Engineer: What is the target, and where does the binder sit?

Analyst: It is Flavodoxin-1 from Bacillaceae, a small flavin-dependent electron carrier. The site combines a threonine-rich loop, exposed aromatic side chains and an acidic flank.

Engineer: Here is the target sequence: MKAAIIYTSITGNTEVLAEQIYEVMVAEDISVDLITVDEFDYNTLADYDFLAVGTYTWDNGEIPLEMEELFTAFETQDVKHIMTGVFGTGDSFYPYYCGAVDLFRDMLYVQTDLAVTLKVELMPQQEDLSRAKQFSRRLVRPLVTV

The starting binder is a 73-residue minibinder: GKSAADRFAERLKPRLDREFEKRVRRLNRRRARRGLPPLDEEGEAEALEELIRYAMHENRPAVEALLAYLAQQ

The two are predicted to dock like this:
Amino acid sequence: MKAAIIYTSITGNTEVLAEQIYEVMVAEDISVDLITVDEFDYNTLADYDFLAVGTYTWDNGEIPLEMEELFTAFETQDVKHIMTGVFGTGDSFYPYYCGAVDLFRDMLYVQTDLAVTLKVELMPQQEDLSRAKQFSRRLVRPLVTV
Amino acid sequence: GKSAADRFAERLKPRLDREFEKRVRRLNRRRARRGLPPLDEEGEAEALEELIRYAMHENRPAVEALLAYLAQQ
């Protein structure tokens, strides 16, 4: 089993959510890599069994510039075997709340075995931890049942 | 002494500086693939403005507080 959380964060909001999910997975004895998109080696993408993608949303509901290569890698590599999840933070001040999560969700639904999504407004709070737990459990459900 | 807002700005600023450097490096890599020279001073200034807009979309209150803090320095 090989799992990773791949994310981007400019101010740290999305990073806090990625860290919450990471800590939940580690607490349940799940081996998982926590990796920024800039550090991720795309040659290893198809080697994963479970992947969580974390993103904030850019103007008009679009994915951030730094996430474009990862998006393309999922579209072009042999990734149908991978169980995936998408999470992100957003701000309802802007018209397309968590639109980047929706874009990744729709693409991963076609390209992979999409299991779960999670949207959090602004900085994750203590009450969001239970939602991070549910995200983790849905992502790795086959491992938990055995 | 320093206020809580000043401490927060002091932590966010170096993070944004690192993210700016990463953004410039990414843009220059894309330009090199297209046979273009690296960004000049004006191009880097435009990249910084765009980074701030990206940061505003992730955490508007924090970035607004930082900009207000920097304006007072």

Analyst: The target's loop runs from S9 to G12, leading into N13 and T14. Its aromatics include Y56, W58, F93 and Y94, and its flank carries D38, E66, E68 and E69. All structures and outcomes here are computed predictions, with no assay behind them.

Engineer: What happens to affinity when Y54M goes into the binder's second helix?

Analyst: Predicted affinity holds about steady, so the start remains the running best. Tyrosine lies against the target's Y56, W58, P64 and L65, hydrogen bonding to W58 and the L65 backbone. Methionine loses those bonds and the L65 contact but reaches I10, so flexible nonpolar packing may compensate.

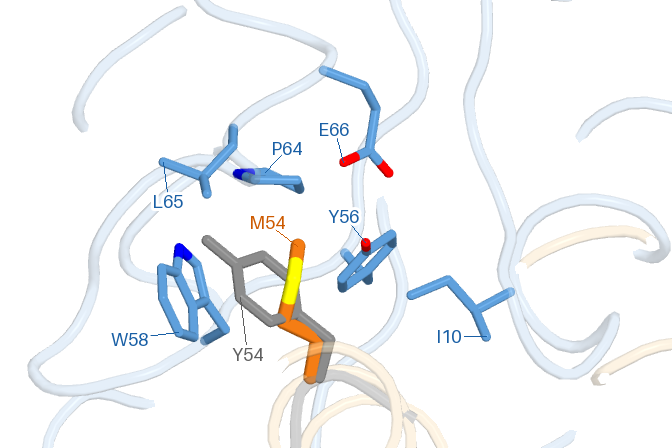
Y54M beside the target's I10, Y56, W58 and P64, with the old side chain gray, the new one orange and target residues blue. Each close-up shows one of several predicted models, with close polar atoms joined by dashes; the text counts only contacts that most of the models share.

Engineer: Is binding lower or higher after E58N, at the end of that helix?

Analyst: Far lower, by prediction. The glutamate hydrogen bonds to the target's S9, T11 and T14 and to the surrounding backbone. With the shorter, neutral asparagine, the binder cannot be placed reliably, which suggests that this network anchors it.

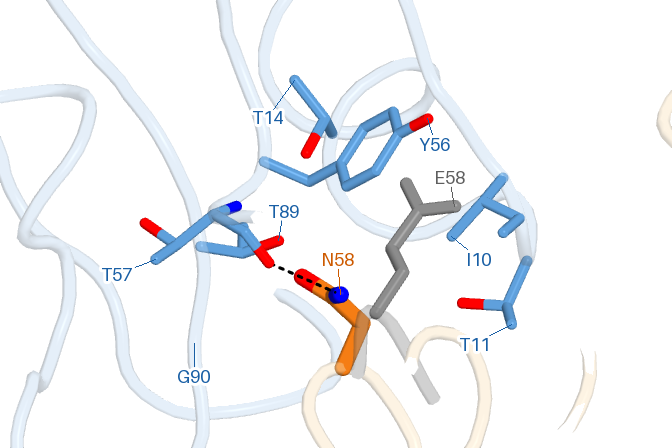
E58N with the target's I10, T11, T14 and Y56.

Engineer: Is R15Q, in the first helix, enhancing, neutral or detrimental?

Analyst: Strongly detrimental to predicted affinity. Arginine stretches along the target's I10 to G12, hydrogen bonds to the S9 and I10 backbone, and forms a salt bridge with E15. Glutamine keeps only the I10 bond and a T11 contact, apparently lacking the reach and charge for the rest.

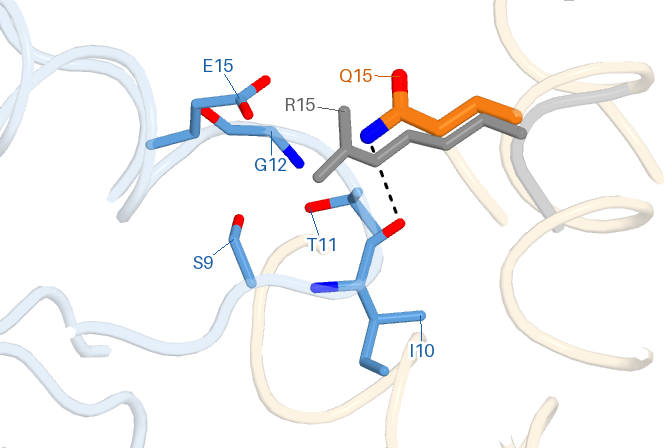
R15Q with the target's S9 to G12 and E15.

Engineer: N59D, in the loop after the second helix: gain, loss or wash?

Analyst: A predicted gain, and this design becomes the running best. Both residues touch the target's T11 and N13 and hydrogen bond to N13. Some contacts elsewhere disappear, including the binder's R60 salt bridge to the target's D91. The contacts don't explain the gain, though a charged oxygen may accept a stronger hydrogen bond.

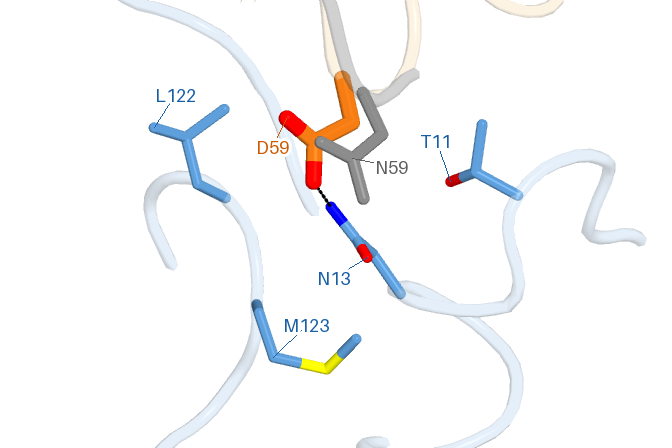
N59D with the target's T11 and N13.

Engineer: How does L51F, in the second helix, affect recognition of the target?

Analyst: Predicted recognition improves, so L51F joins N59D in the running best. Either side chain meets the target's I10, but the larger ring may cover it better. The binder's A55 leaves I10, while its L16, K22 and Y54 add contacts with the target's T11, D38 and W58, respectively.

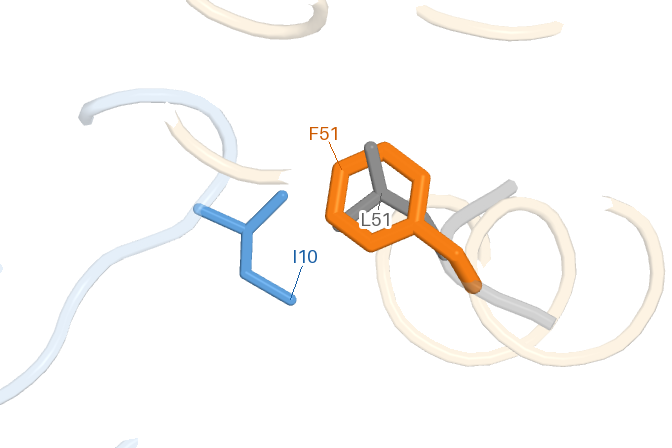
L51F with the target's I10.

Engineer: If I introduce L16H in the first helix, does binding go down?

Analyst: Yes, predicted binding drops sharply. Leucine rests against the target's I10 and T11, whereas histidine makes no lasting contact. The binder's A55 returns to I10, but a polar ring seems a poor fit for this greasy spot.

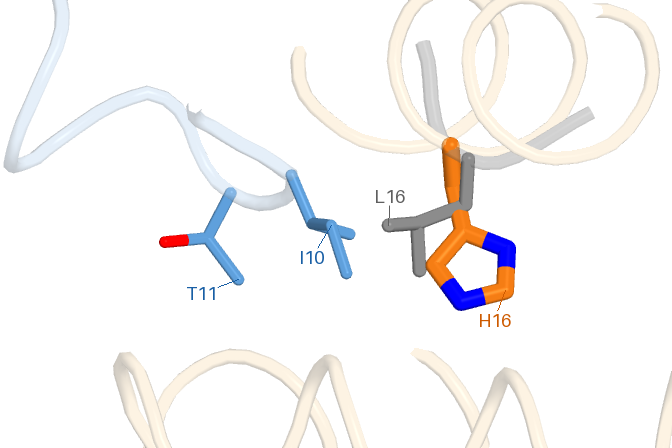
L16H with the target's I10 and T11.

Engineer: What does R53F, in the second helix, do to affinity?

Analyst: Computed affinity falls a long way. Both side chains lie against the target's W58, and the binder's Y54 loses its hydrogen bond to the target's L65 backbone. Arginine's charge may suit the tryptophan ring and its acidic surroundings better than another aromatic does.

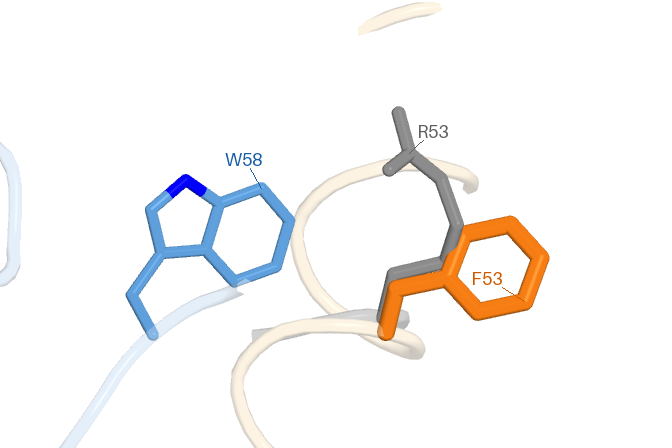
R53F with the target's W58.

Engineer: Back in the first helix, is binding lower or higher after R15H?

Analyst: It is predicted to be much lower. Like glutamine, histidine keeps the target's I10 backbone bond and T11 contact but misses S9, G12 and E15. The binder's K22 also lets go of the target's D38, and Y54 loses its backbone bond. Both replacements point to a need for arginine's length and charge.

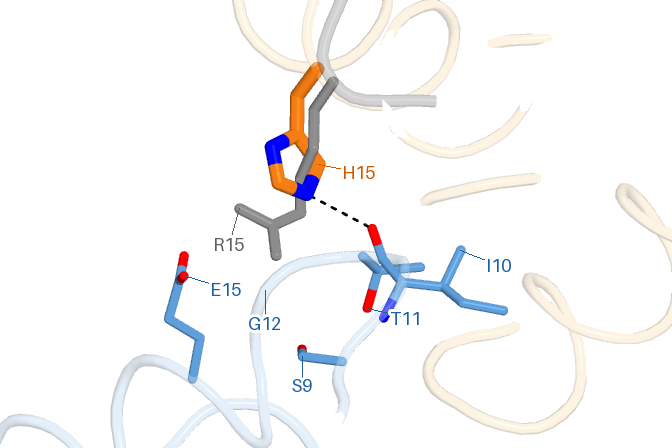
R15H with the target's S9 to G12 and E15.

Engineer: How would you classify K22E, further along that helix?

Analyst: Heavily detrimental in the prediction. Lysine forms a salt bridge with the target's D38, and glutamate puts a like charge beside it. Repulsion and the lost pairing probably outweigh a new bridge from the binder's R23 to the target's E66.

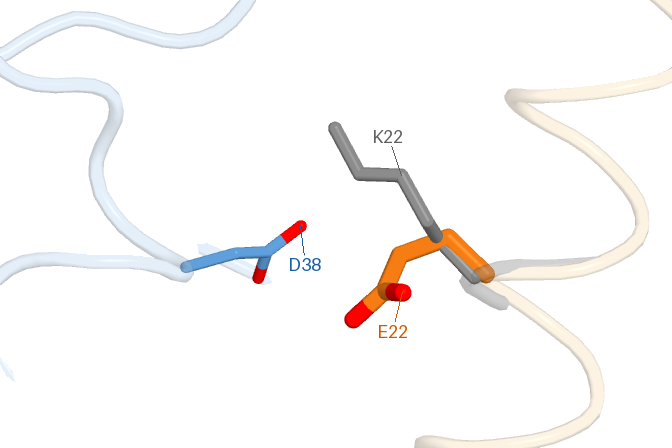
K22E with the target's D38.

Engineer: Quick check on E58G: gain, loss or wash?

Analyst: A large predicted loss. Glycine removes the side chain that bonds into the target's S9 to T14 stretch, and no dependable binding arrangement emerges. Its flexibility may also loosen the end of the helix.

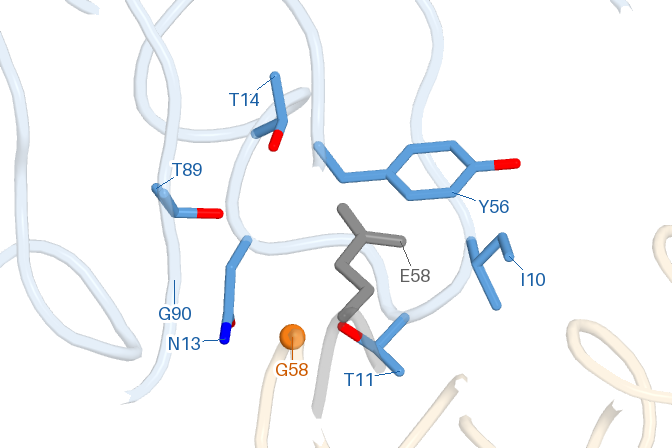
E58G with the target's I10, T11, N13 and T14.

Engineer: What does Y54R mean for recognition?

Analyst: Modelled recognition suffers badly. In the running best, tyrosine spans the target's I10, Y56, W58, P64 and L65. Arginine touches only W58, and the binder's K22 loses its bridge to the target's D38. A charged group may sit poorly on this largely nonpolar patch.

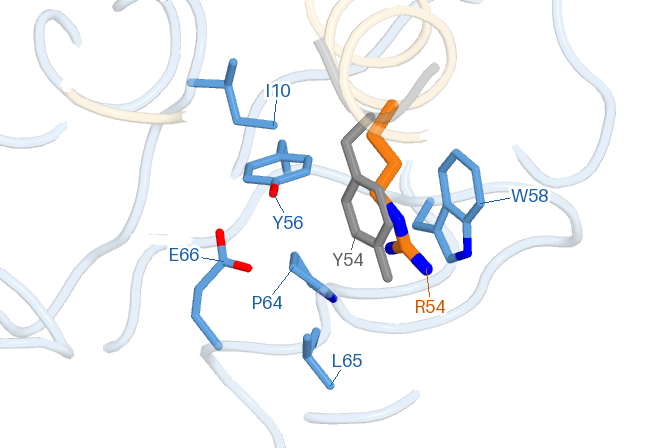
Y54R with the target's I10, Y56, W58, P64 and L65.

Engineer: And with Y54W, does binding go down?

Analyst: Yes, steeply, according to the prediction. Tryptophan touches the same target residues as tyrosine but lacks its hydrogen bonds to W58 and L65. Methionine lacks them too without a penalty, so the bulky ring's fit may be the problem.

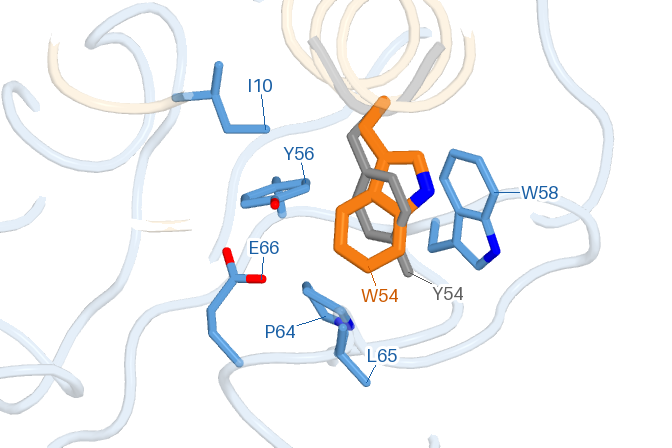
Y54W with the target's I10, Y56, W58, P64 and L65.

Engineer: What happens to affinity with Y54F?

Analyst: Predicted affinity falls sharply. Removing the hydroxyl removes both hydrogen bonds, and the ring leaves the target's I10 and P64 while staying against Y56, W58 and L65. Perhaps a rigid ring here needs that hydroxyl to seat it.

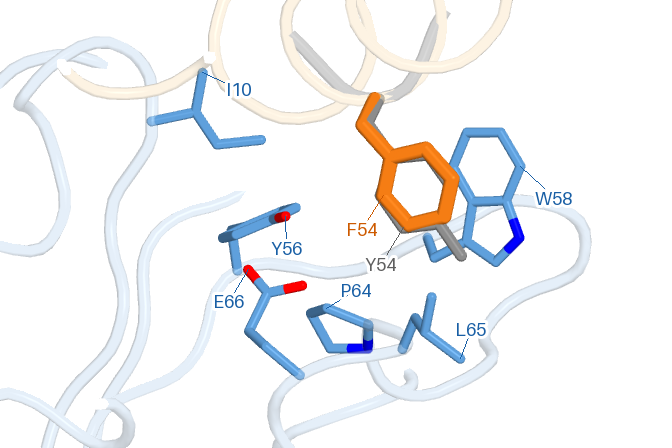
Y54F with the target's I10, Y56, W58, P64 and L65.

Engineer: Is binding lower or higher after E58K?

Analyst: Expected binding is far lower. As with asparagine and glycine, the binder's placement becomes uncertain. Lysine brings a positive hydrogen bond donor to a target loop whose backbone amides and hydroxyls appear arranged for a negative acceptor.

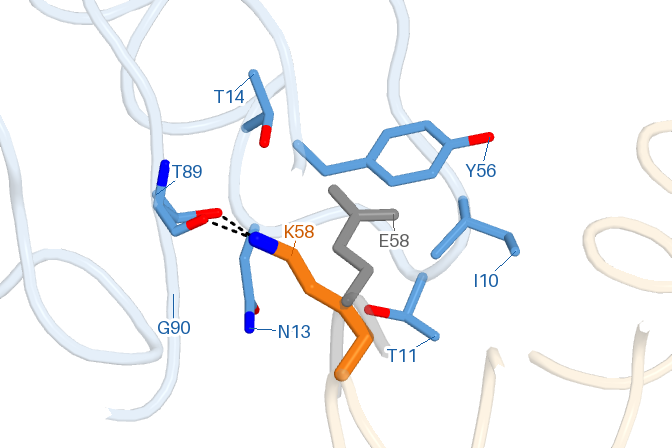
E58K with the target's I10, T11, N13 and T14.

Engineer: Is H57E, next door in the second helix, enhancing, neutral or detrimental?

Analyst: Very detrimental to computed affinity. Histidine touches the target's W58, D59 and Y94. Glutamate keeps the aromatic neighbours but loses the aspartate, plausibly through charge repulsion. A new contact between the binder's P61 and the target's L122 does not make up for it.

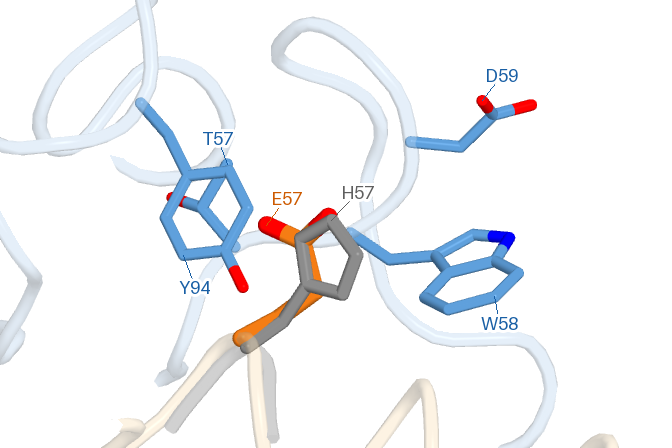
H57E with the target's W58, D59 and Y94.

Engineer: Y54V: gain, loss or wash?

Analyst: A predicted wash, so the running best keeps tyrosine. Valine touches only the target's Y56 and W58 and makes neither hydrogen bond, yet fares much better than phenylalanine or tryptophan. The contacts don't account for this, but those bonds are evidently dispensable with some nonaromatic, nonpolar side chains.

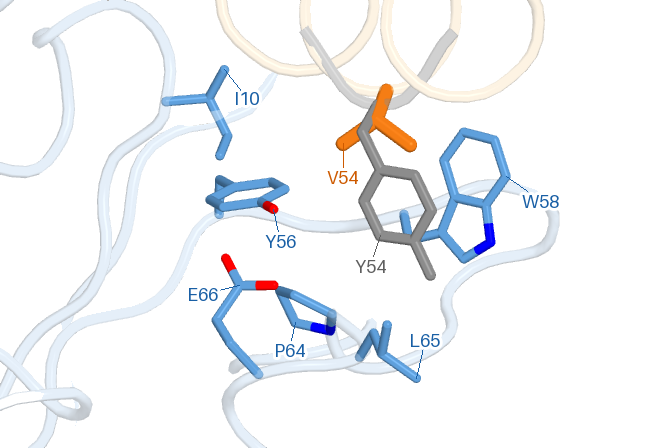
Y54V with the target's Y56 and W58.

Engineer: How does R60V, at the start of the third helix, affect recognition?

Analyst: Recognition is predicted to suffer greatly. Arginine lies against the target's F93, while valine meets Y94 instead, and the binder's L16 slips off the target's T11. A long cation may suit F93 and the nearby acidic D91 better, though the running best has no salt bridge there.

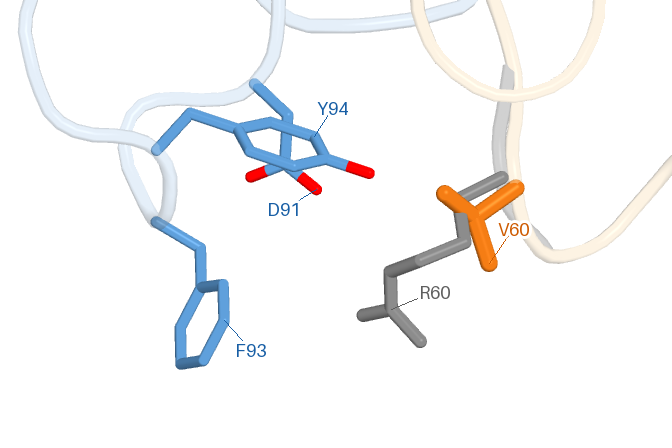
R60V with the target's D91, F93 and Y94.

Engineer: If I introduce D59N in the binder's loop, does binding go down?

Analyst: Yes, predicted binding drops. This reverses the earlier swap, now with F51 present. The contacts with the target's T11 and N13 are again unchanged, hydrogen bond included, which supports the inference that aspartate's charge is what helps.

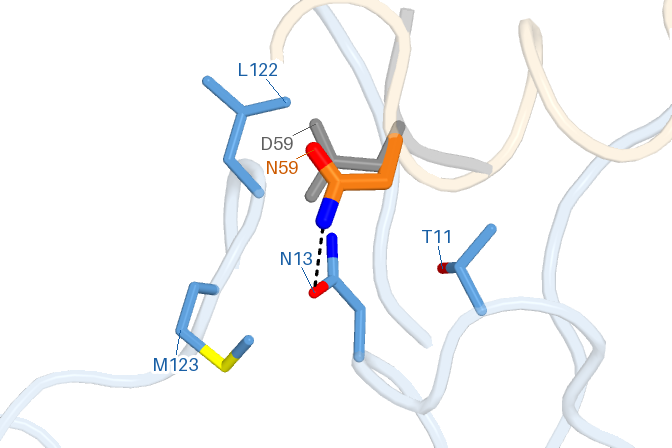
D59N with the target's T11 and N13.

Engineer: What happens to affinity with R26L, in the first helix?

Analyst: Predicted affinity rises, making this the running best. Leucine gives up arginine's salt bridges to the target's D38 and E69, keeps the E66 contact and adds L65. Meanwhile the binder's R23 touches L65 and pairs with E66. Nonpolar packing and this new pairing may together be worth more than the old bridges.

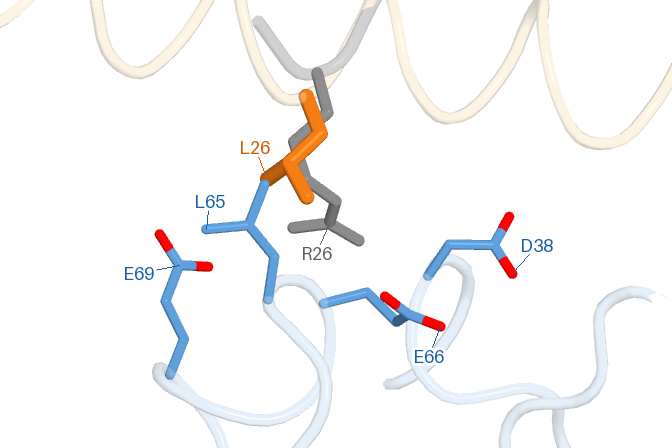
R26L with the target's D38, L65, E66 and E69.

Engineer: Which design is best overall?

Analyst: R26L+L51F+N59D, which has a confidently modelled interface and far better predicted binding than the start. Its sequence is: GKSAADRFAERLKPRLDREFEKRVRLLNRRRARRGLPPLDEEGEAEALEEFIRYAMHEDRPAVEALLAYLAQQ

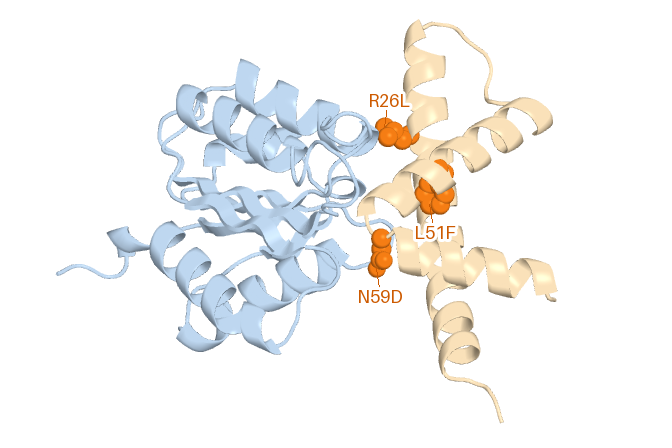
The final complex, with the target pale blue, the binder pale orange and the side chains changed from the start as orange spheres.

Engineer: So what does this target want from a binder?

Analyst: At the target's S9 to T14 stretch, the predictions favor the binder's E58 as an anchor, aspartate beside it at 59, and R15 reaching across to the target's E15. They favor nonpolar cover for the target's I10 from the binder's L16 and F51, and for its L65 from leucine at 26.

Against the target's aromatics, they favor keeping the binder's R53, H57 and R60. Position 54 takes tyrosine, with methionine and valine about level in the designs that carry them. On the acidic flank, they favor the binder's K22 facing the target's D38.

They argue against replacing the binder's E58 or R15, putting acids at 22 or 57, histidine at 16, phenylalanine at 53 or valine at 60, and using arginine, tryptophan or phenylalanine at 54. Charge appears to help only where it is well placed, since trading the salt bridges at 26 for packing improves predicted binding.